Scientist: The target is a putative bacterial two-component response regulator.

Target sequence: MPAKVLIVDDEANIVISLEFLMQQAGYEVAIARNGEEALEQIENFRPDLILLDVMLPGVNGFDILQRVRQHASLHELPVIMLTAKGREVEVTKGLALGANAYITKPFSTRNLLEEVRRQLDACRQMDADKKHETLTD

Starting binder: SRKERRKKFLRFFRKKIEEYGGEFERFLERMAEEVKELKREFEGRDDFEEFFREFKRIFERLLREEGLEKVIPEELARQILWVMYVYFQLQ

All structures and binding outcomes here are computed, not measured.

In the first round, I'm tempted to drop K8R/F9V/F48M from the panel. Would that mean missing a better binder?

Colleague: No, predicted binding declines sharply. In the starting design, our reference, binder K8 and F9 rest against target F20, and K8 hydrogen-bonds to target Q23. Binder F48 covers the target's P106, F107 and S108 loop. The variant has no reliable placement. Valine may be too short to replace F9, but these swaps can't be judged separately.

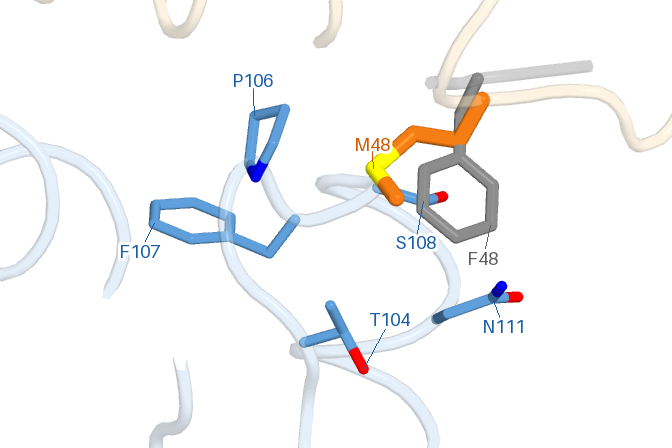
F48M near target P106, F107 and S108, with the old side chain gray, the new one orange and target residues blue. These views use one predicted model apiece and draw its polar contacts as dashes; only those that persist from model to model count as bonds in the text.

Scientist: Does R78S/V86I/Q89T sacrifice predicted binding strength?

Colleague: Yes, predicted strength falls, and the docking becomes uncertain. All three sit on binder helix 4. R78 touches target N13, V86 fits against target S17, L21 and T109, and Q89 hydrogen-bonds to that threonine's backbone. A shorter side chain at 89 may not reach it.

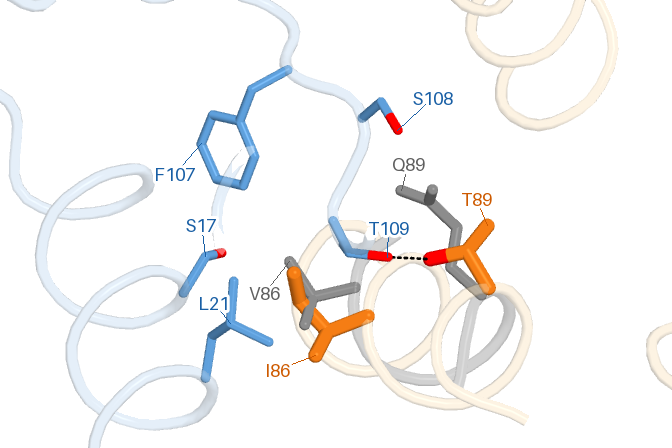
V86I and Q89T near target S17, L21 and T109.

Scientist: Assuming K8L/F9L/L90Q were built, would it beat the reference?

Colleague: Probably not; it is predicted to fall far short, with no dependable pose. Leucine at binder position 8 cannot make the side-chain hydrogen bond to target Q23, position 9 loses its ring beside target F20, and L90Q puts a polar amide against the target's greasy L21.

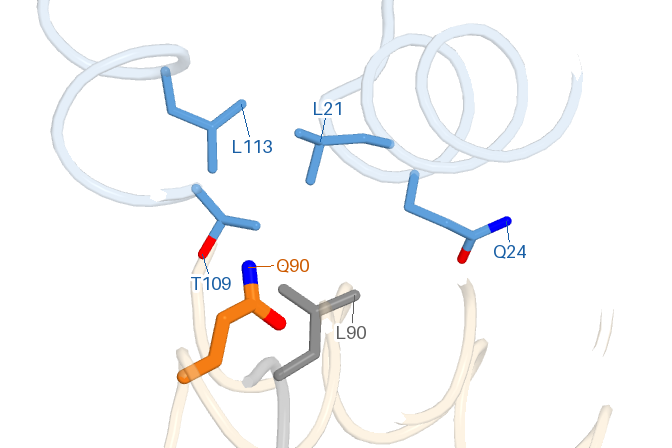
L90Q near target L21, Q24 and T109.

Scientist: Would dropping F48M/E49Q/Y85F mean missing a better binder?

Colleague: Yes, keep it; it is predicted to bind far better and becomes the reference. Binder M48 still covers target P106, F107 and S108. Binder Q49 gives up glutamate's salt bridge to target K85, but lies against that lysine and P106 and hydrogen-bonds to the target's K105 backbone. Binder F85 trades tyrosine's bond to the target's F107 backbone for contact with P106. I infer that this loop suits nonpolar packing and neutral amides, though no swap alone earns the credit.

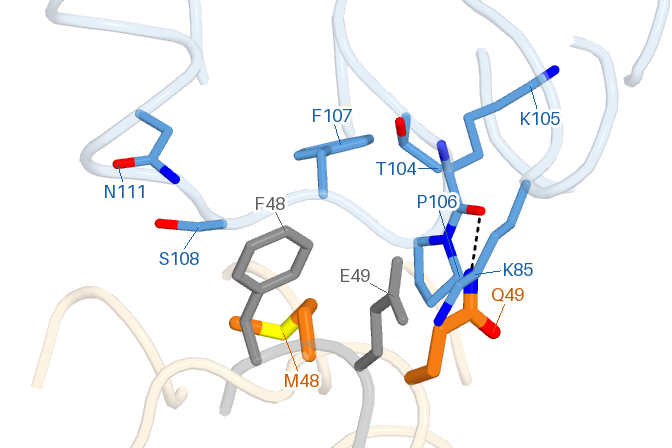
F48M and E49Q near target K85, K105, P106 and F107.

Scientist: Does R5M/K8T/Q89L cost modelled binding strength?

Colleague: Yes, heavily, in the prediction, and no clear arrangement emerges. In the new reference, binder R5 hydrogen-bonds to the target's Q23 backbone, K8 lies along target F20 and Q23, and Q89 bonds to the backbone of target F107 and T109. Methionine and leucine cannot supply those bonds, and threonine has less reach than lysine.

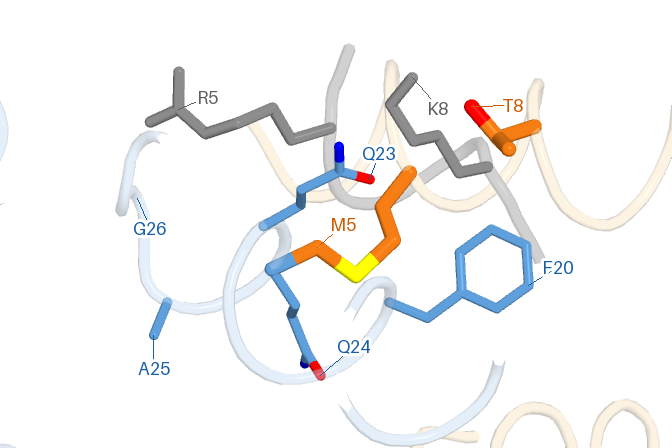
R5M and K8T near target F20, Q23 and G26.

Scientist: If F9I/Q49V/V86L were built, would it outdo the reference?

Colleague: Probably not; it is expected to fall short, and it docks differently. Binder positions 9 and 86, previously on target F20 and the patch around L21, have no lasting contact. Binder V49 leaves target K85, K105 and P106 for E88, V91 and Y102. Even nonpolar replacements may need the right shape to hold the original site.

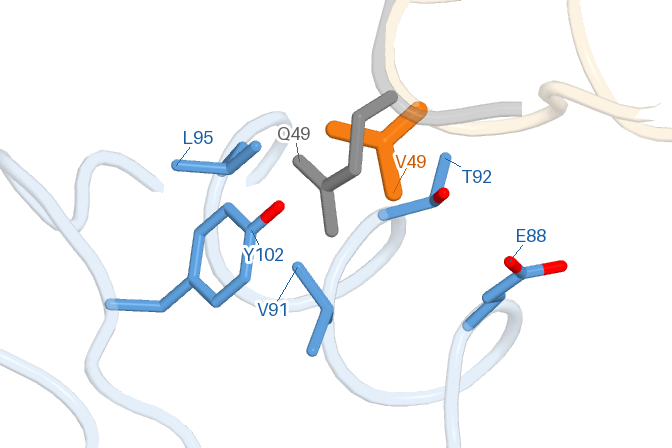
Q49V near target E88, V91 and Y102, with the old binder laid onto the new pose.

Scientist: I'm inclined to drop R5K/M48F/F52Y. Would I miss a better binder?

Colleague: No, computed binding declines steeply. Binder K5 touches target Q24 instead of bonding to Q23. Binder F48 keeps target F107 and S108 but loses P106, which binder Y52 still touches. Binder W82 gains target K105, but Q49 loses its bond there and its contact with target K85, while binder F12 leaves target F20. The bulkier pair may unsettle the fit around the loop.

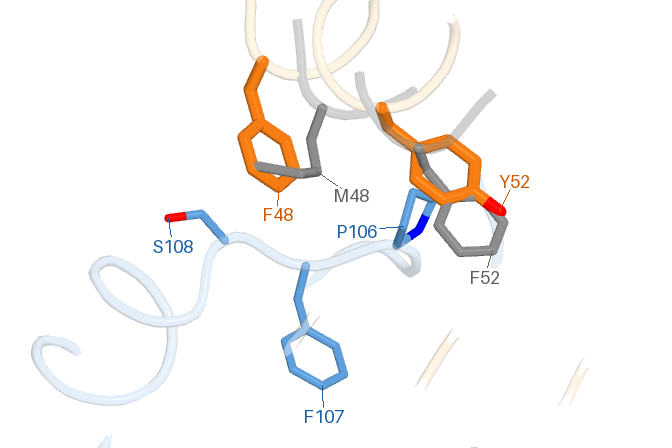
M48F and F52Y near target P106, F107 and S108.

Scientist: Does F12S/Q49L/F85L sacrifice strength?

Colleague: Yes, a great deal of predicted strength, and the binder's position is unresolved. The swaps remove the binder's rings from target F20 and P106, along with the amide that bonds to target K105. Serine in particular offers little nonpolar surface to a phenylalanine.

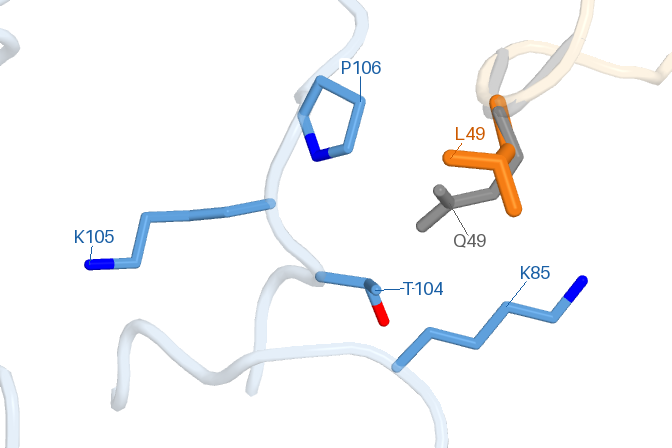
Q49L near target K85, K105 and P106, with the variant laid onto the earlier design's pose.

Scientist: Would F12T/F52Y/Q89L, once built, beat the reference?

Colleague: Probably not; it is predicted to trail badly, without a trustworthy pose. Threonine replaces the binder ring on target F20, tyrosine adds a hydroxyl near target P106, and leucine cannot bond to the backbone of target F107 and T109. Backbone groups covered without a bonding partner are generally costly.

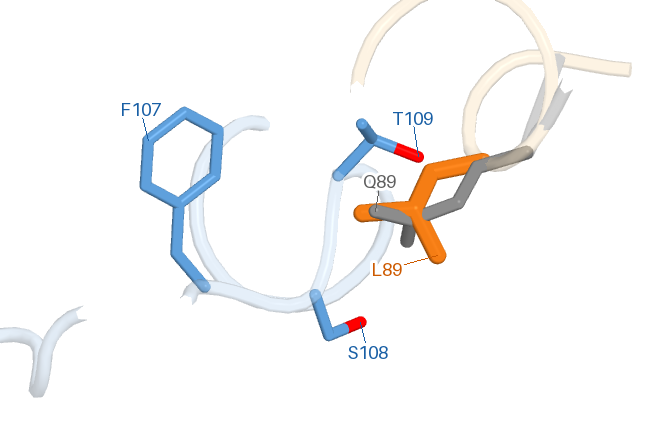
Q89L near target F107, S108 and T109, with the variant laid onto the earlier design's pose.

Scientist: Would I lose a better binder by dropping R5H/R78G/Q89Y?

Colleague: No, predicted binding is much weaker, and the docking is doubtful. Histidine may not span binder R5's distance to target Q23. Glycine removes the side chain touching target N13 and tends to loosen helices. Tyrosine can hydrogen-bond, but its geometry differs from that of the glutamine at target F107 and T109.

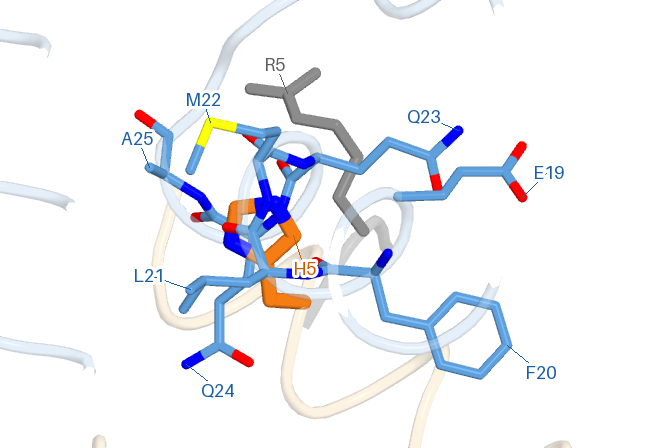
R5H near target Q23 and Q24, with the variant laid onto the earlier design's pose.

Scientist: Does M48H/F85V/Q89T give up computed binding strength?

Colleague: Yes, the predicted loss is large, with no settled placement. All three binder positions face the target stretch from P106 to T109. Histidine is more polar and rigid than methionine, while valine and threonine are shorter than what they replace and less favorable in helices.

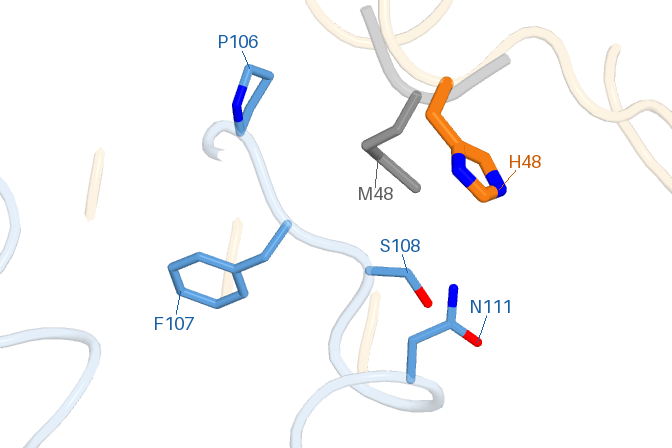
M48H near target P106, F107 and S108, with the variant laid onto the earlier design's pose.

Scientist: Assuming R5V/Q49F/W82F were made, would it be expected to bind better than the reference?

Colleague: Probably not; it is predicted to be far behind, and its pose is uncertain. Binder W82 spans target N13, I14, P106 and F107, and phenylalanine is smaller and lacks a polar group. The other swaps remove the side chains bonding to target Q23 and K105, so the cause is ambiguous.

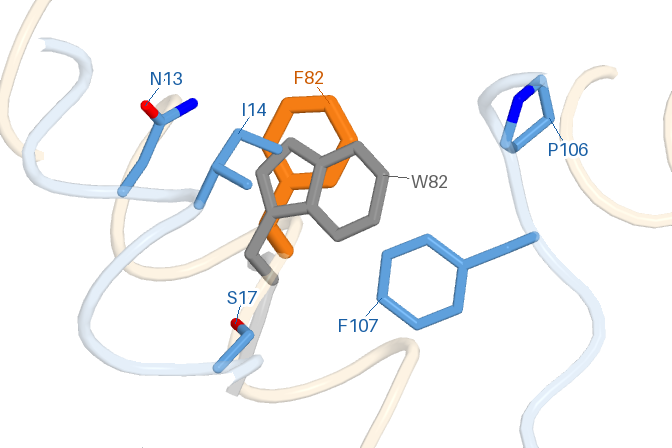
W82F near target N13, I14, P106 and F107.

Scientist: I'm tempted to leave out M48A/F52A/L90P. Would that discard a better binder?

Colleague: No, modelled binding drops greatly, with no convincing complex. The alanines strip away side chains covering target P106 and its loop. Proline replaces the leucine on target L21 and may distort the end of binder helix 4.

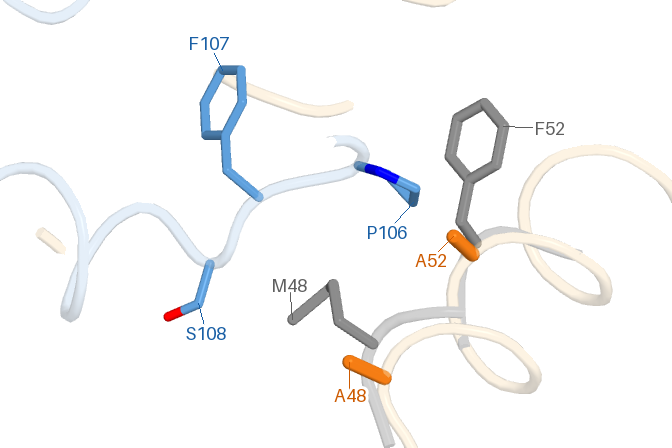
M48A and F52A near target P106, F107 and S108, with the variant laid onto the earlier design's pose.

Scientist: Does K8N/E54R/W82Y sacrifice predicted binding strength?

Colleague: No, predicted strength improves, making this the reference. Binder N8 moves from target F20 and Q23 to hydrogen-bond with Q24. Binder Y82 keeps target N13 and I14 but releases P106 and F107. Position 54 has no persistent target contact either way. Binder V86 and Y87 gain target F20, while binder Q49 loses its bond to target K105, R78 recedes from target N13, and V83 leaves target S17. Perhaps the smaller ring lets helix 4 settle closer to F20, but the swaps aren't separated.

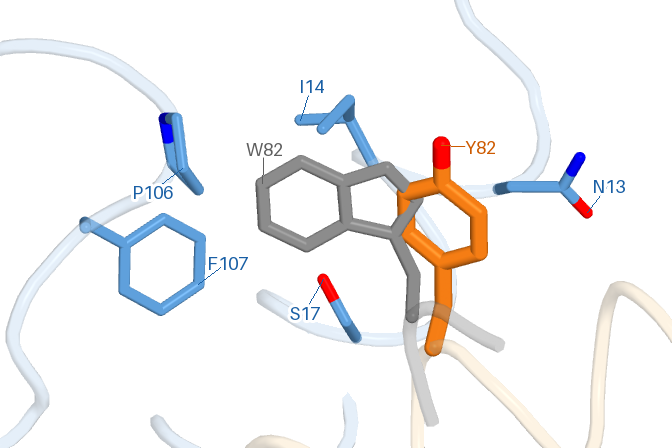
W82Y near target N13, I14, P106 and F107.

Scientist: If F9V/E29D/Y82W were built, would it beat that reference?

Colleague: Probably not; it is expected to fall far short, and can't be placed reliably. Valine shrinks the binder's contact surface for target F20, and tryptophan restores bulk beside target N13 and I14. Binder E29, on helix 2, has no regular target contact, so contacts say little about that swap.

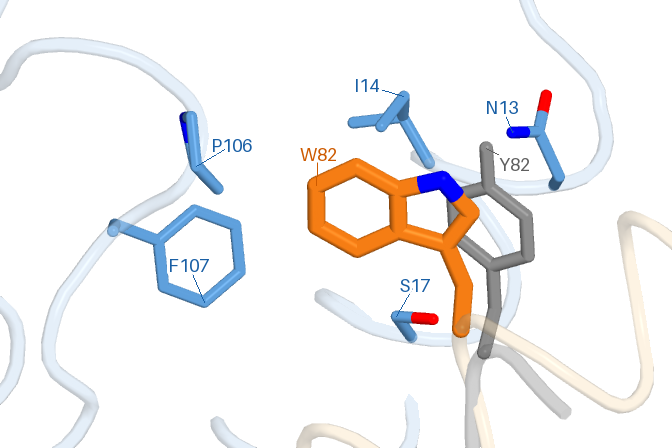
Y82W near target N13, I14 and S17.

Scientist: Would dropping E75K/Y82H/Q89R mean passing over a better binder?

Colleague: No, expected binding is far poorer, with an undetermined pose. Histidine offers target I14 less nonpolar surface than tyrosine. Arginine puts a long, charged side chain where binder Q89 bonds to target F107 and T109. E75K reverses a binder charge with no consistent target partner.

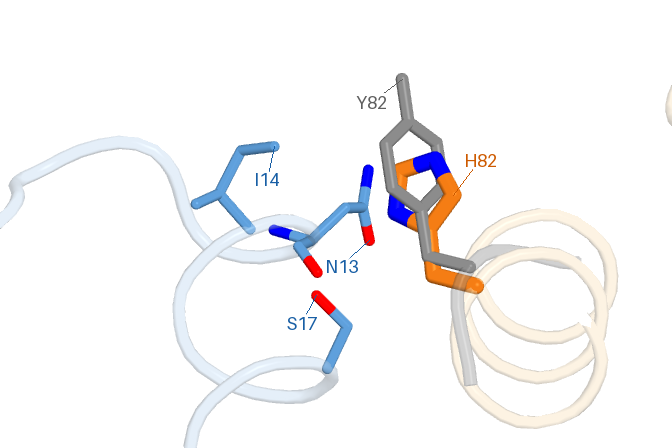
Y82H near target N13, I14 and S17, with the variant laid onto the earlier design's pose.

Scientist: Does N8K/Q49E/Y82W weaken modelled binding?

Colleague: Yes, greatly, by prediction. These restore starting residues. Binder K8 returns to target F20 without the Q24 bond, and E49 only grazes target K85 and P106. Binder W82 regains target P106 and F107, F85 picks up P106, and R5 meets target Q24. However, binder F12 and V83 lose target I16, and V86 loses F20. Packing on the target's helix may matter more than those gains.

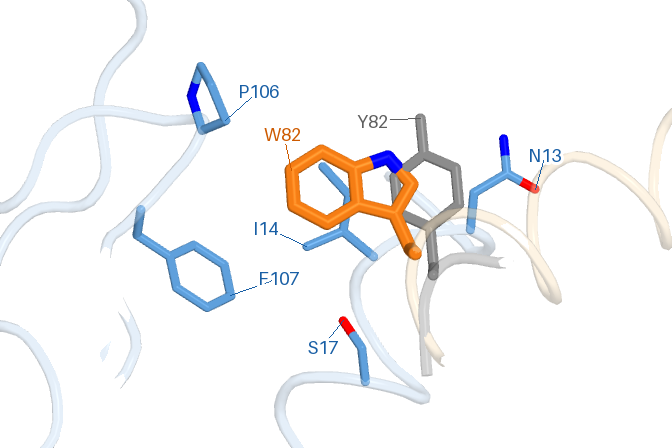
Y82W near target N13, I14, P106 and F107.

Scientist: Would a Y82M/V83L/L90P variant surpass the reference?

Colleague: Probably not; it is predicted to lag far behind, with no credible docking. Methionine removes the binder's ring from target N13 and I14, and leucine may crowd target I16 and F20, where binder V83 fits. Proline again threatens the helix end, beside target L21 and Q24.

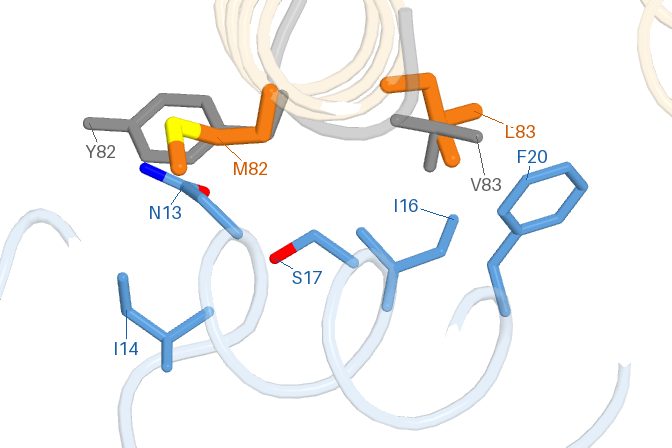
Y82M and V83L near target N13, I14, I16 and F20.

Scientist: I'm tempted to drop F12V/R78L/Q89H. Would I miss a better binder?

Colleague: No, predicted binding falls sharply, and the pose is unclear. Valine covers less of target I16 and F20 than binder F12 can, and histidine may miss the backbone bonds to target F107 and T109. Binder R78 only brushes target N13, so its contacts explain little.

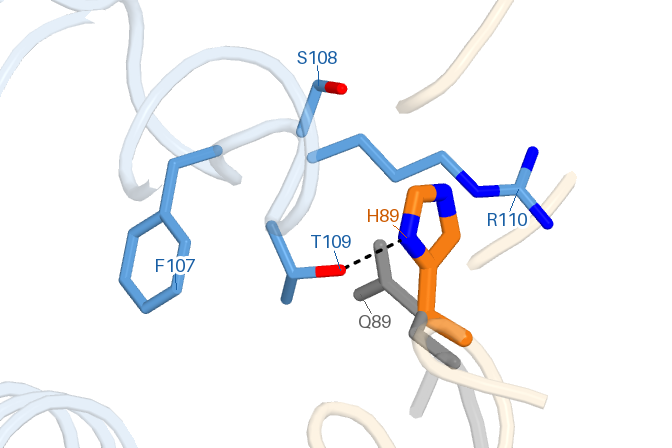
Q89H near target F107, S108 and T109.

Scientist: Which design comes out best overall?

Colleague: The one carrying F48M/E49Q/Y85F and K8N/E54R/W82Y. It has a confidently modelled interface and is predicted to bind far better than the start.

Final binder: SRKERRKNFLRFFRKKIEEYGGEFERFLERMAEEVKELKREFEGRDDMQEFFRRFKRIFERLLREEGLEKVIPEELARQILYVMFVYFQLQ

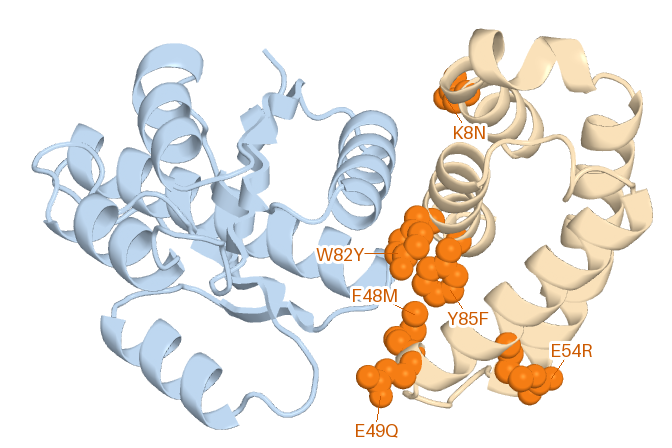
The whole final complex, with the target pale blue, the binder pale orange and side chains that differ from the start as orange spheres.

Scientist: What does this target want from a binder?

Colleague: The predictions favor nonpolar cover for the target helix bearing I16, F20 and L21: aromatic rings at binder 9, 12 and 87, compact valines at 83 and 86, and leucine at 90. Binder Y82 suits target N13 and I14. At the target's P106 loop, they favor flexible M48, aromatic F52 and neutral Q49 on the binder.

They also favor amides for hydrogen bonding: binder N8 at target Q24, and binder Q89 at the backbone of target F107 and T109. Every variant replacing Q89 fares worse, though each carries other swaps, so these preferences are inferences from combinations.

The predictions argue against shrinking the binder's rings at 9 and 12, putting proline at 90, or returning to K8, E49 and W82 together.